Student: The target is a DUF7683 domain-containing protein from Bacteroidota, possibly just one domain of it: MKRYTIENLLRVDKCILEFAKESEEFIREFRINEISLETLKTIFVSEPNDDELYLSYGINELQAETINKNLNTQIEFDFGKFEYYFQQYGEYKEIEKASL

The starting antibody Fv, numbered sequentially along each chain, is: VH: QVQLQQSGPDVVRPGVSVKISCKGSGYTFELVYIHWVKQSHAKSLEWIGVIDPFFLDTKYNQKFKGKAAITVDKSSSTAYLELARLTSEDSAIYYCASKFKALTRAYWGQGTSVTVSS VL: DIVLTQSPATLSVTPGDSVSLSCRASQTIGNNLHWYQQKSHESPRLLIKYASKLMSGIPSRFSGSGSGTDFTLSINSVETEDFGMYFCQQEDDLPLTFGAGTKLELK

Predicted complex (target, then binder):
């Protein structure tokens, strides 16, 4: 059986998630891999024990402006209708089952 | 559209195990917590546990330790609930629910009926 | 475990009546209390988050109040589509727990 563990993590992708404000309906994902994690650490204040920003982080208007300065294709933020969160996710190497 | 599709109903004998699937679509699978909830004959709801597909961390309601096992297969965007050594008390509807980590709204599967019958 | 006690178990009403459903927690949970509606053969639907915040698309006749240990779901002028089960659920501590529910039914 295949197992996905942190030591099998090949790479980490970075995204912004867009939700409708009142219903919390998921609208879309914007991939922001071109922004380095180091830059993102200057934008977000990490939660305790989350120096690598693996939790979900709300985005305010000033942070959104800074993020857009670091993107080739800007995101059209609409804080009147939507809420935005920064989050990371990983791609995992497939683990081969040991024989016997 | 976020959608959770659960496997179909099971009618099984006491003492066997069952494995319920919950396939997610319309979002990136590891961006959510995936919960499992039992709804018994009396319509009461019991939280079984949760898995984080990103870290592969699980947390269980102590009541279901030894009974329930929650796993995922990221490549198929599918979560599983395995129930061991079934008794009539395990007859229930089992729901999966996906919840984005910063939010309260959950997306629910349609439920999977498990009937344990001799 | 945090026990949520819902009362009454059943409310039999006529459309147009206004009702209140009670949920009491065995310890203080701040505002970490959510209300769900469940109609026959359907999955639960979130009505109110954090005791009082009405979800978009839920009719304004629904409202929630309370904090700490005592919480109320109110429905002003019940409509026929409102009949079903109502559950409170706490998210203050693990394990997550639900009340046993209140059935709202036609008198």
């Amino acid at each position: 059986m295949k197992r996905y563990t942190i030591e099998n993590l090949l790479r980490v992708d970075k995204c912004i998630l867009e939700f409708a404000k009142e219903s919390e309906e998921f609208i879309r994902e914007f991939r922001i891999n071109e922004i380095s994690l180091e830059t993102l650490k200057t934008i977000f204040v990490s939660e305790p024990n989350d120096d690598e920003l693996y939790l979900s982080y709300g985005i305010n208007e000033l942070q959104a402006e800074t993020i857009n300065k670091n993107l080739n294709t800007q995101i059209e933020f609409d804080f009147g209708k939507f809420e935005y969160y920064f989050q990371q996710y990983g791609e995992y190497k497939e683990i081969e089952k040991a024989s016997l | 559209q976020v959608q959770l599709q659960q496997s179909g109903p099971d009618v099984v004998r006491p003492g066997v195990s069952v494995k319920i699937s919950c396939k997610g679509s319309g979002y990136t699978f590891e961006l959510v917590y995936i919960h499992w909830v039992k709804q018994s004959h009396a319509k009461s709801l019991e939280w079984i546990g949760v898995i984080d597909p990103f870290f592969l961390d699980t947390k269980y309601n102590q009541k279901f330790k030894g009974k329930a096992a929650i796993t995922v297969d990221k490549s198929s965007s599918t979560a599983y609930l395995e129930l061991a050594r079934l008794t009539s008390e395990d007859s229930a509807i089992y729901y999966c629910a996906s919840k984005f980590k910063a939010l309260t709204r959950a997306y629910w599967g349609q439920g999977t009926s498990v009937t344990v019958s001799s | 475990d945090i026990v949520l006690t819902q009362s009454p178990a059943t409310l039999s009403v006529t459309p147009g009546d206004s009702v209140s459903l009670s949920c009491r927690a065995s310890q203080t949970i701040g505002n970490n209390l959510h209300w769900y509606q469940q109609k026959s053969h359907e999955s639960p639907r979130l009505l109110i988050k954090y005791a009082s915040k009405l979800m978009s698309g839920i009719p304004s006749r629904f409202s929630g109040s309370g904090s700490g240990t005592d919480f109320t779901l109110s429905i002003n002028s019940v409509e026929t589509e409102d009949f079903g089960m109502y559950f409170c659920q706490q998210e203050d501590d693990l394990p997550l727990t639900f009340g046993a529910g209140t059935k709202l039914e036609l008198k």

Every structure and binding effect here is predicted, and none is measured.

How would you classify the effect of HC Y27K/L31I on affinity: enhancing, neutral or detrimental?

Tutor: Strongly detrimental, by prediction. In CDR-H1, HC Y27 rests against target F26, while HC L31 contacts target C15, L17, Q87 and Y89. Adding a charge and reshaping the leucine may disrupt this largely nonpolar packing, but the variant has no reliable pose to check.

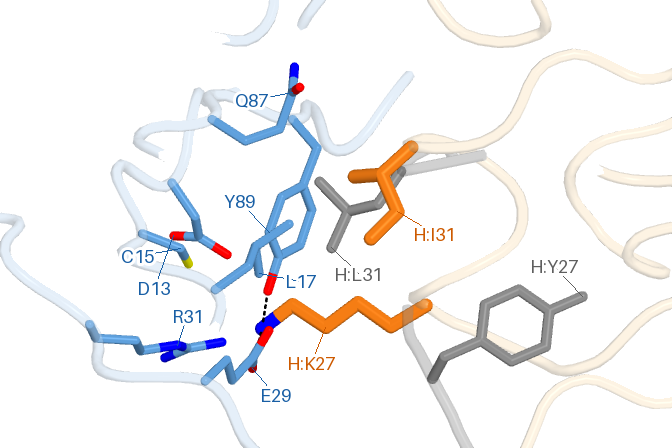
HC Y27K/L31I near target C15, L17, Q87 and Y89, with old side chains gray, new ones orange and target residues blue. Only one of the repeated predictions is pictured each time, with dashes for its possible hydrogen bonds; only those that persist from model to model count as bonds in the text.

Student: Compared with the baseline, does HC L31G/F100R improve binding?

Tutor: No, predicted binding declines sharply, and the pose is uncertain. HC F100, in CDR-H3, normally lies against target L17, F19 and F26. Arginine brings charge to that greasy patch while glycine removes the side chain at HC 31, so either could be responsible.

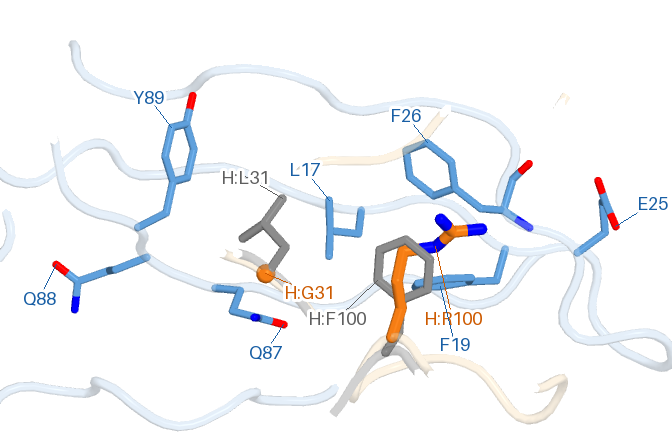
HC L31G/F100R laid onto the baseline pose, near target L17, F19, F26 and Y89.

Student: Would you expect HC L31A/R105K to help engage the target?

Tutor: No, it should hinder engagement. HC A31 keeps the backbone hydrogen bond to target Q87 and touches Y89, but is too short to reach C15 and L17. In CDR-H3, HC K105 still holds target E24 but lacks arginine's bond to the S23 backbone and salt bridge with E25. Both positions lose contacts, so the cause is unresolved.

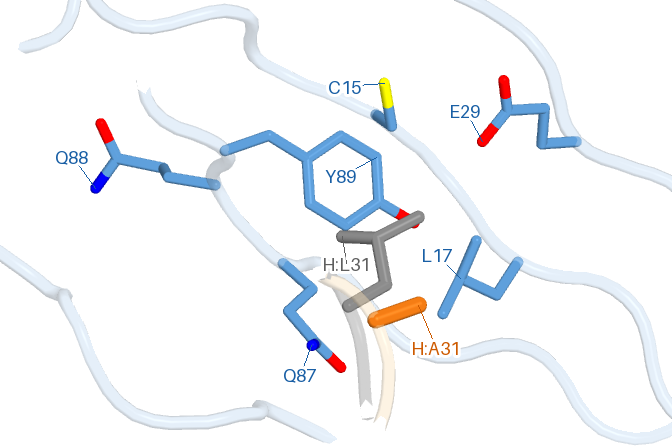
HC L31A near target C15, L17, Q87 and Y89.

Student: Does the HC L31I/F54Y variant bind more tightly than the baseline?

Tutor: No, modelled binding is much weaker. HC F54, in CDR-H2, sits against target Y54, Y89 and G90. An added hydroxyl might crowd that site, but HC 31 changes too, and no dependable pose emerges.

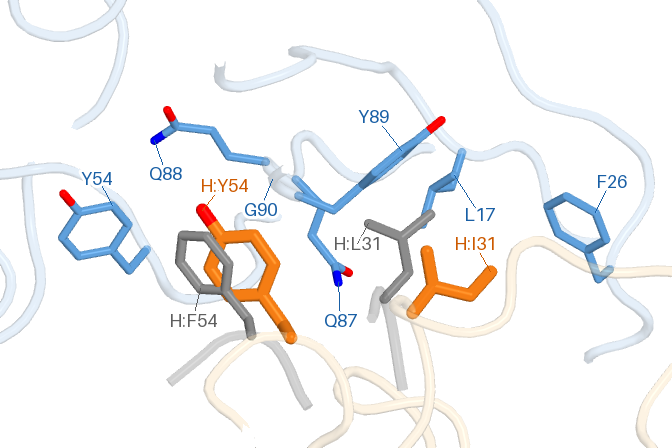
HC L31I/F54Y near target L17, Y54, Y89 and G90.

Student: Is HC L56F/Y107I enhancing, neutral or detrimental?

Tutor: It is predicted to be detrimental. HC L56 contacts target Y4, whereas phenylalanine only grazes target Y92. HC Y107 hydrogen-bonds to target E25 and the F26 backbone; isoleucine has no hydroxyl and makes no lasting contact. HC R105 also loses its salt bridge with target E25, suggesting that the tyrosine helps organize this polar corner.

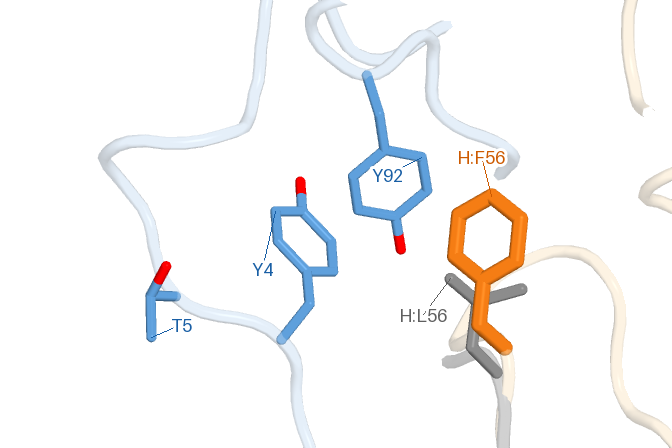
HC L56F near target Y4, T5 and Y92.

Student: Does HC F100V improve on the baseline?

Tutor: No, computed binding falls steeply, leaving no trustworthy pose. Valine is hydrophobic but probably too small to span target L17, F19 and F26 as the ring does. This lone swap shows how much depends on HC F100.

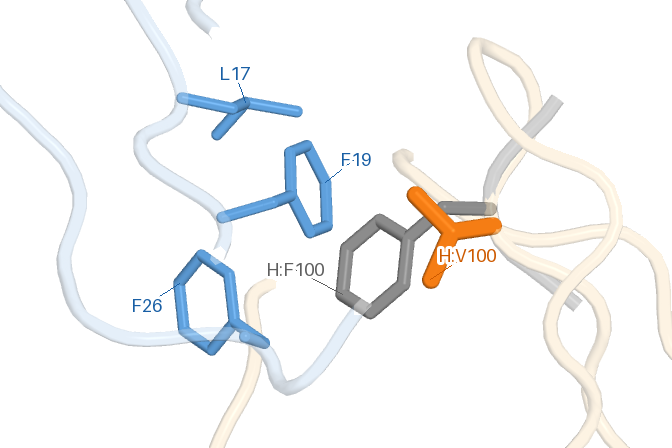
HC F100V laid onto the baseline pose, beside target L17, F19 and F26.

Student: Would you expect HC L103M to help?

Tutor: Yes, it should help, and it becomes the baseline. Both side chains at this CDR-H3 position touch target F19, E24 and Y85, so the contacts alone don't explain the gain. Flexible, unbranched methionine may settle better between the aromatic rings.

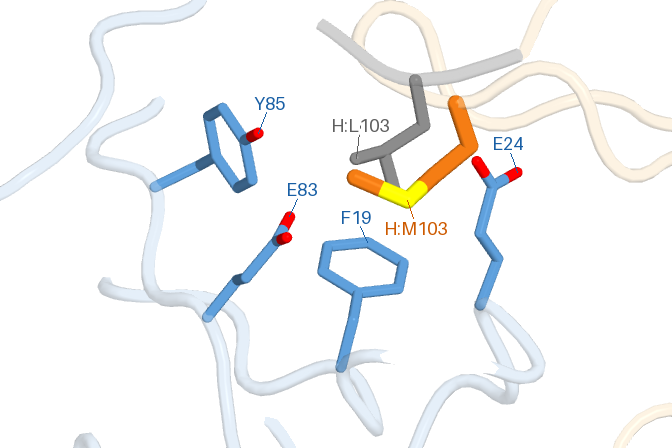
HC L103M among target F19, E24, E83 and Y85.

Student: Does HC T104F bind more tightly than this new baseline?

Tutor: No, predicted binding is weaker. Both residues bond to target E24 through their backbone, and the ring adds no contact. Farther away, HC E30 loses its hydrogen bond to the target G90 backbone, so the extra bulk may shift the fit.

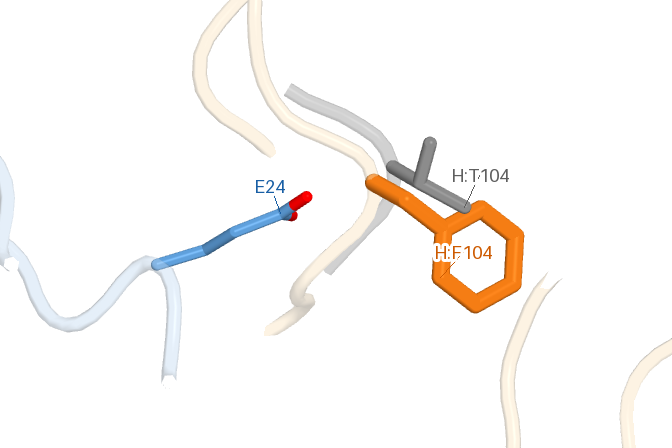
HC T104F beside target E24.

Student: How would you classify HC L31W/A102I?

Tutor: As highly detrimental in the model. HC L31 fits against target C15, L17, Q87 and Y89, and HC A102 against target Y85. Both replacements are larger, so crowding is plausible, though the pose is too uncertain to locate a clash.

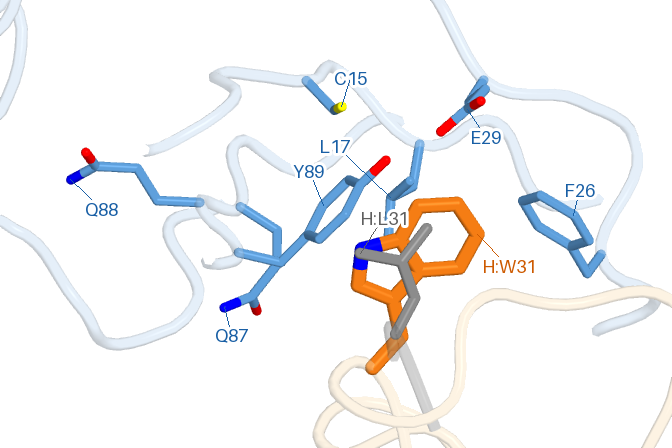
HC L31W near target C15, L17, Q87 and Y89.

Student: Is binding improved with HC Y27L/F100W?

Tutor: No, it is predicted to decline greatly, without a credible pose. Both original rings contact target F26. Leucine gives up one ring and tryptophan enlarges the other, and either could spoil their shared fit.

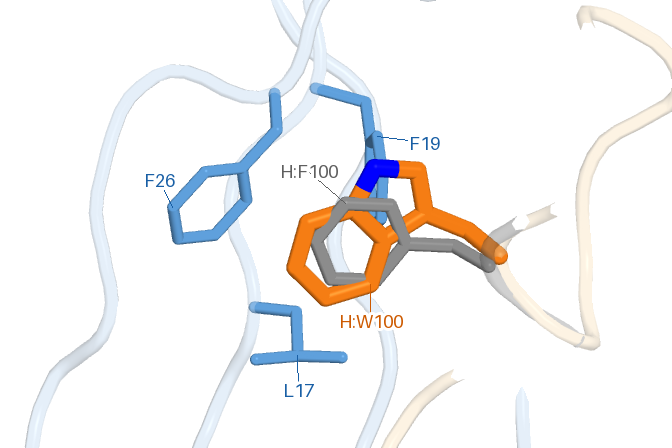
HC F100W beside target L17, F19 and F26.

Student: Would HC L31I alone help engagement?

Tutor: No, it should hinder it. Isoleucine keeps target L17, Y89 and the backbone bond to Q87, but no longer nestles against C15 or Q87. HC F100 also loses target L17, and HC E30 its bond to target G90. Isoleucine matches leucine in size, so branching nearer the backbone is the likely problem. The earlier pairs containing it fare worse still, hinting that their other swaps cost something too.

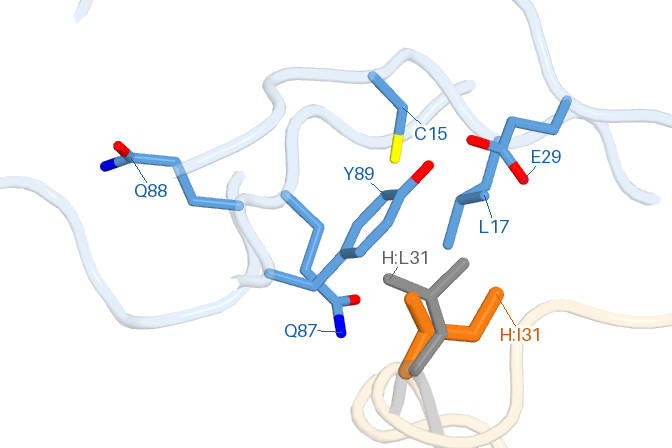
HC L31I near target C15, L17, Q87 and Y89.

Student: Does the HC L31P variant bind more tightly?

Tutor: No, computed binding is far weaker. Proline touches target L17, Q87 and Y89 but misses C15. It also has no backbone NH, and the hydrogen bond to target Q87 disappears, which may explain why it costs more than isoleucine.

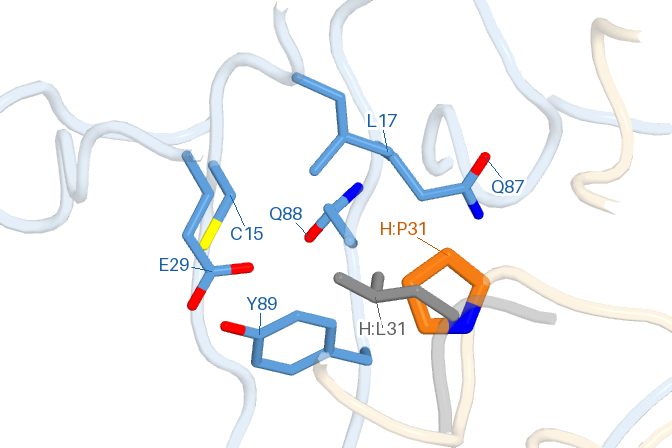
HC L31P near target C15, L17, Q87 and Y89.

Student: What about HC R105K/LC S56A: enhancing, neutral or detrimental?

Tutor: Enhancing, by prediction, and both swaps carry forward. HC K105 gives up the bond to the target S23 backbone but keeps E24 and, unlike in the pairing with HC L31A, the E25 salt bridge. LC A56, in CDR-L2, preserves serine's contacts with target E22 and S23, including a backbone-to-backbone bond to E22, so the hydroxyl seems dispensable. Neither position gains a contact, and the improvement can't be assigned to either.

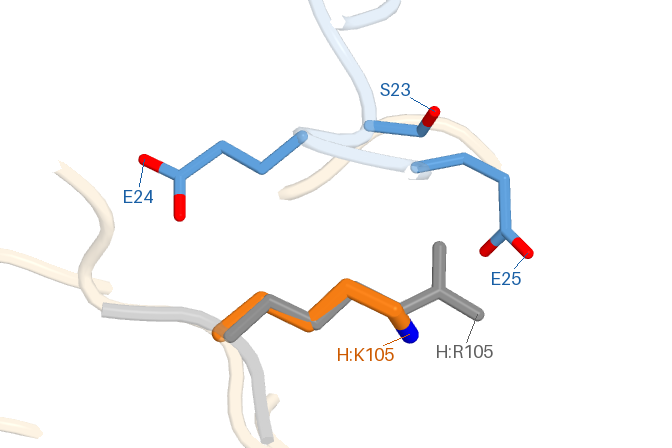
HC R105K beside target S23, E24 and E25.

Student: Against that baseline, does HC E30Q/F55L improve binding?

Tutor: Yes, predicted binding improves, making this the baseline. HC E30 by now only brushes target Y89, G90 and Y92, whereas glutamine lies against Y89 and bonds to the G90 backbone. A neutral amide may suit this spot beside acidic target E91. HC L55 keeps phenylalanine's contact with target Y54, and HC F54 gains target Q88. Either swap could contribute.

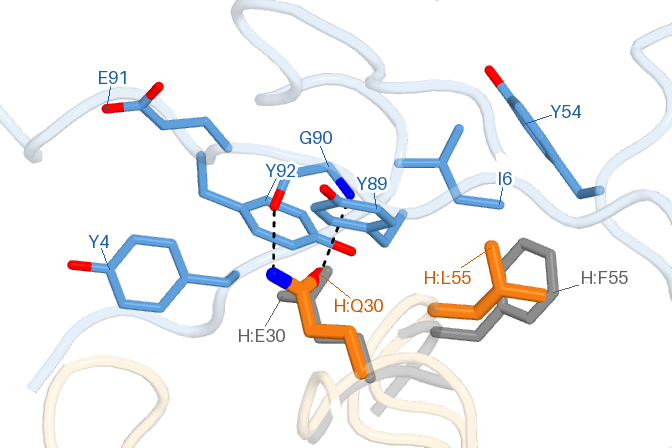
HC E30Q/F55L near target Y54, Y89, G90 and E91.

Student: Would you expect HC Q30R/K101R to help?

Tutor: No, it should hinder engagement severely. HC R30 keeps target Y89 and trades the G90 bond for a salt bridge with E91. HC R101 presses against target S56 and Q87, which lysine hardly reaches. HC F54 gains target Y92, but HC L55 loses target Y54 and HC K74 loses target Y92. The arginines may displace the surrounding fit, outweighing their new contacts.

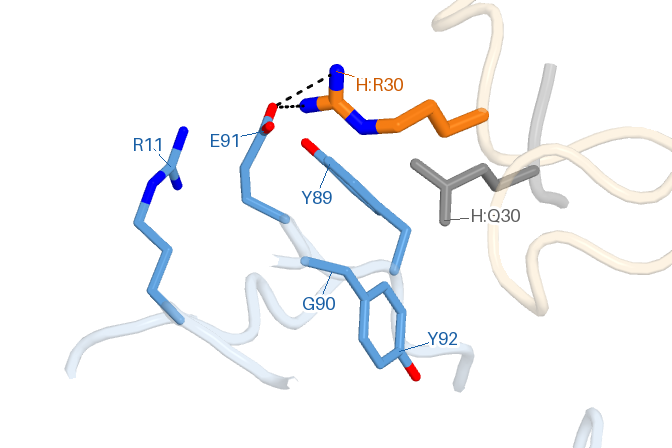
HC Q30R near target Y89, G90, E91 and Y92.

Student: Which design is best overall, and what does this target want?

Tutor: The best carries HC E30Q/F55L/L103M/R105K and LC S56A. It has a confidently modelled interface and is predicted to bind far better than the start: VH: QVQLQQSGPDVVRPGVSVKISCKGSGYTFQLVYIHWVKQSHAKSLEWIGVIDPFLLDTKYNQKFKGKAAITVDKSSSTAYLELARLTSEDSAIYYCASKFKAMTKAYWGQGTSVTVSS VL: DIVLTQSPATLSVTPGDSVSLSCRASQTIGNNLHWYQQKSHESPRLLIKYASKLMAGIPSRFSGSGSGTDFTLSINSVETEDFGMYFCQQEDDLPLTFGAGTKLELK

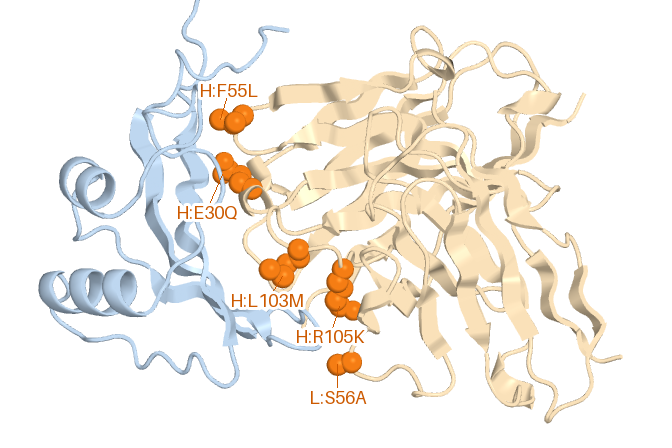
The whole final complex, with the target pale blue, the binder pale orange and side chains that differ from the start as orange spheres.

Tutor: The predictions favor a closely fitted hydrophobic core: leucine at HC 31 against target C15, L17, Q87 and Y89, phenylalanine at HC 100 across target L17, F19 and F26, and methionine at HC 103 beside target F19 and Y85. They also support keeping HC Y27, F54 and A102, though these change only in pairs.

At the edges, they favor positive charge from HC K105 and LC K49 facing target E25 and E24, with HC Y107 supplying hydrogen bonds and small LC A56 meeting target E22 and S23. Neutral HC Q30 by target G90 works together with HC L55 against target Y54.

They argue against isoleucine or proline at HC 31, shrinking HC 100, adding bulk at HC 104, and pursuing a new salt bridge at the expense of existing packing.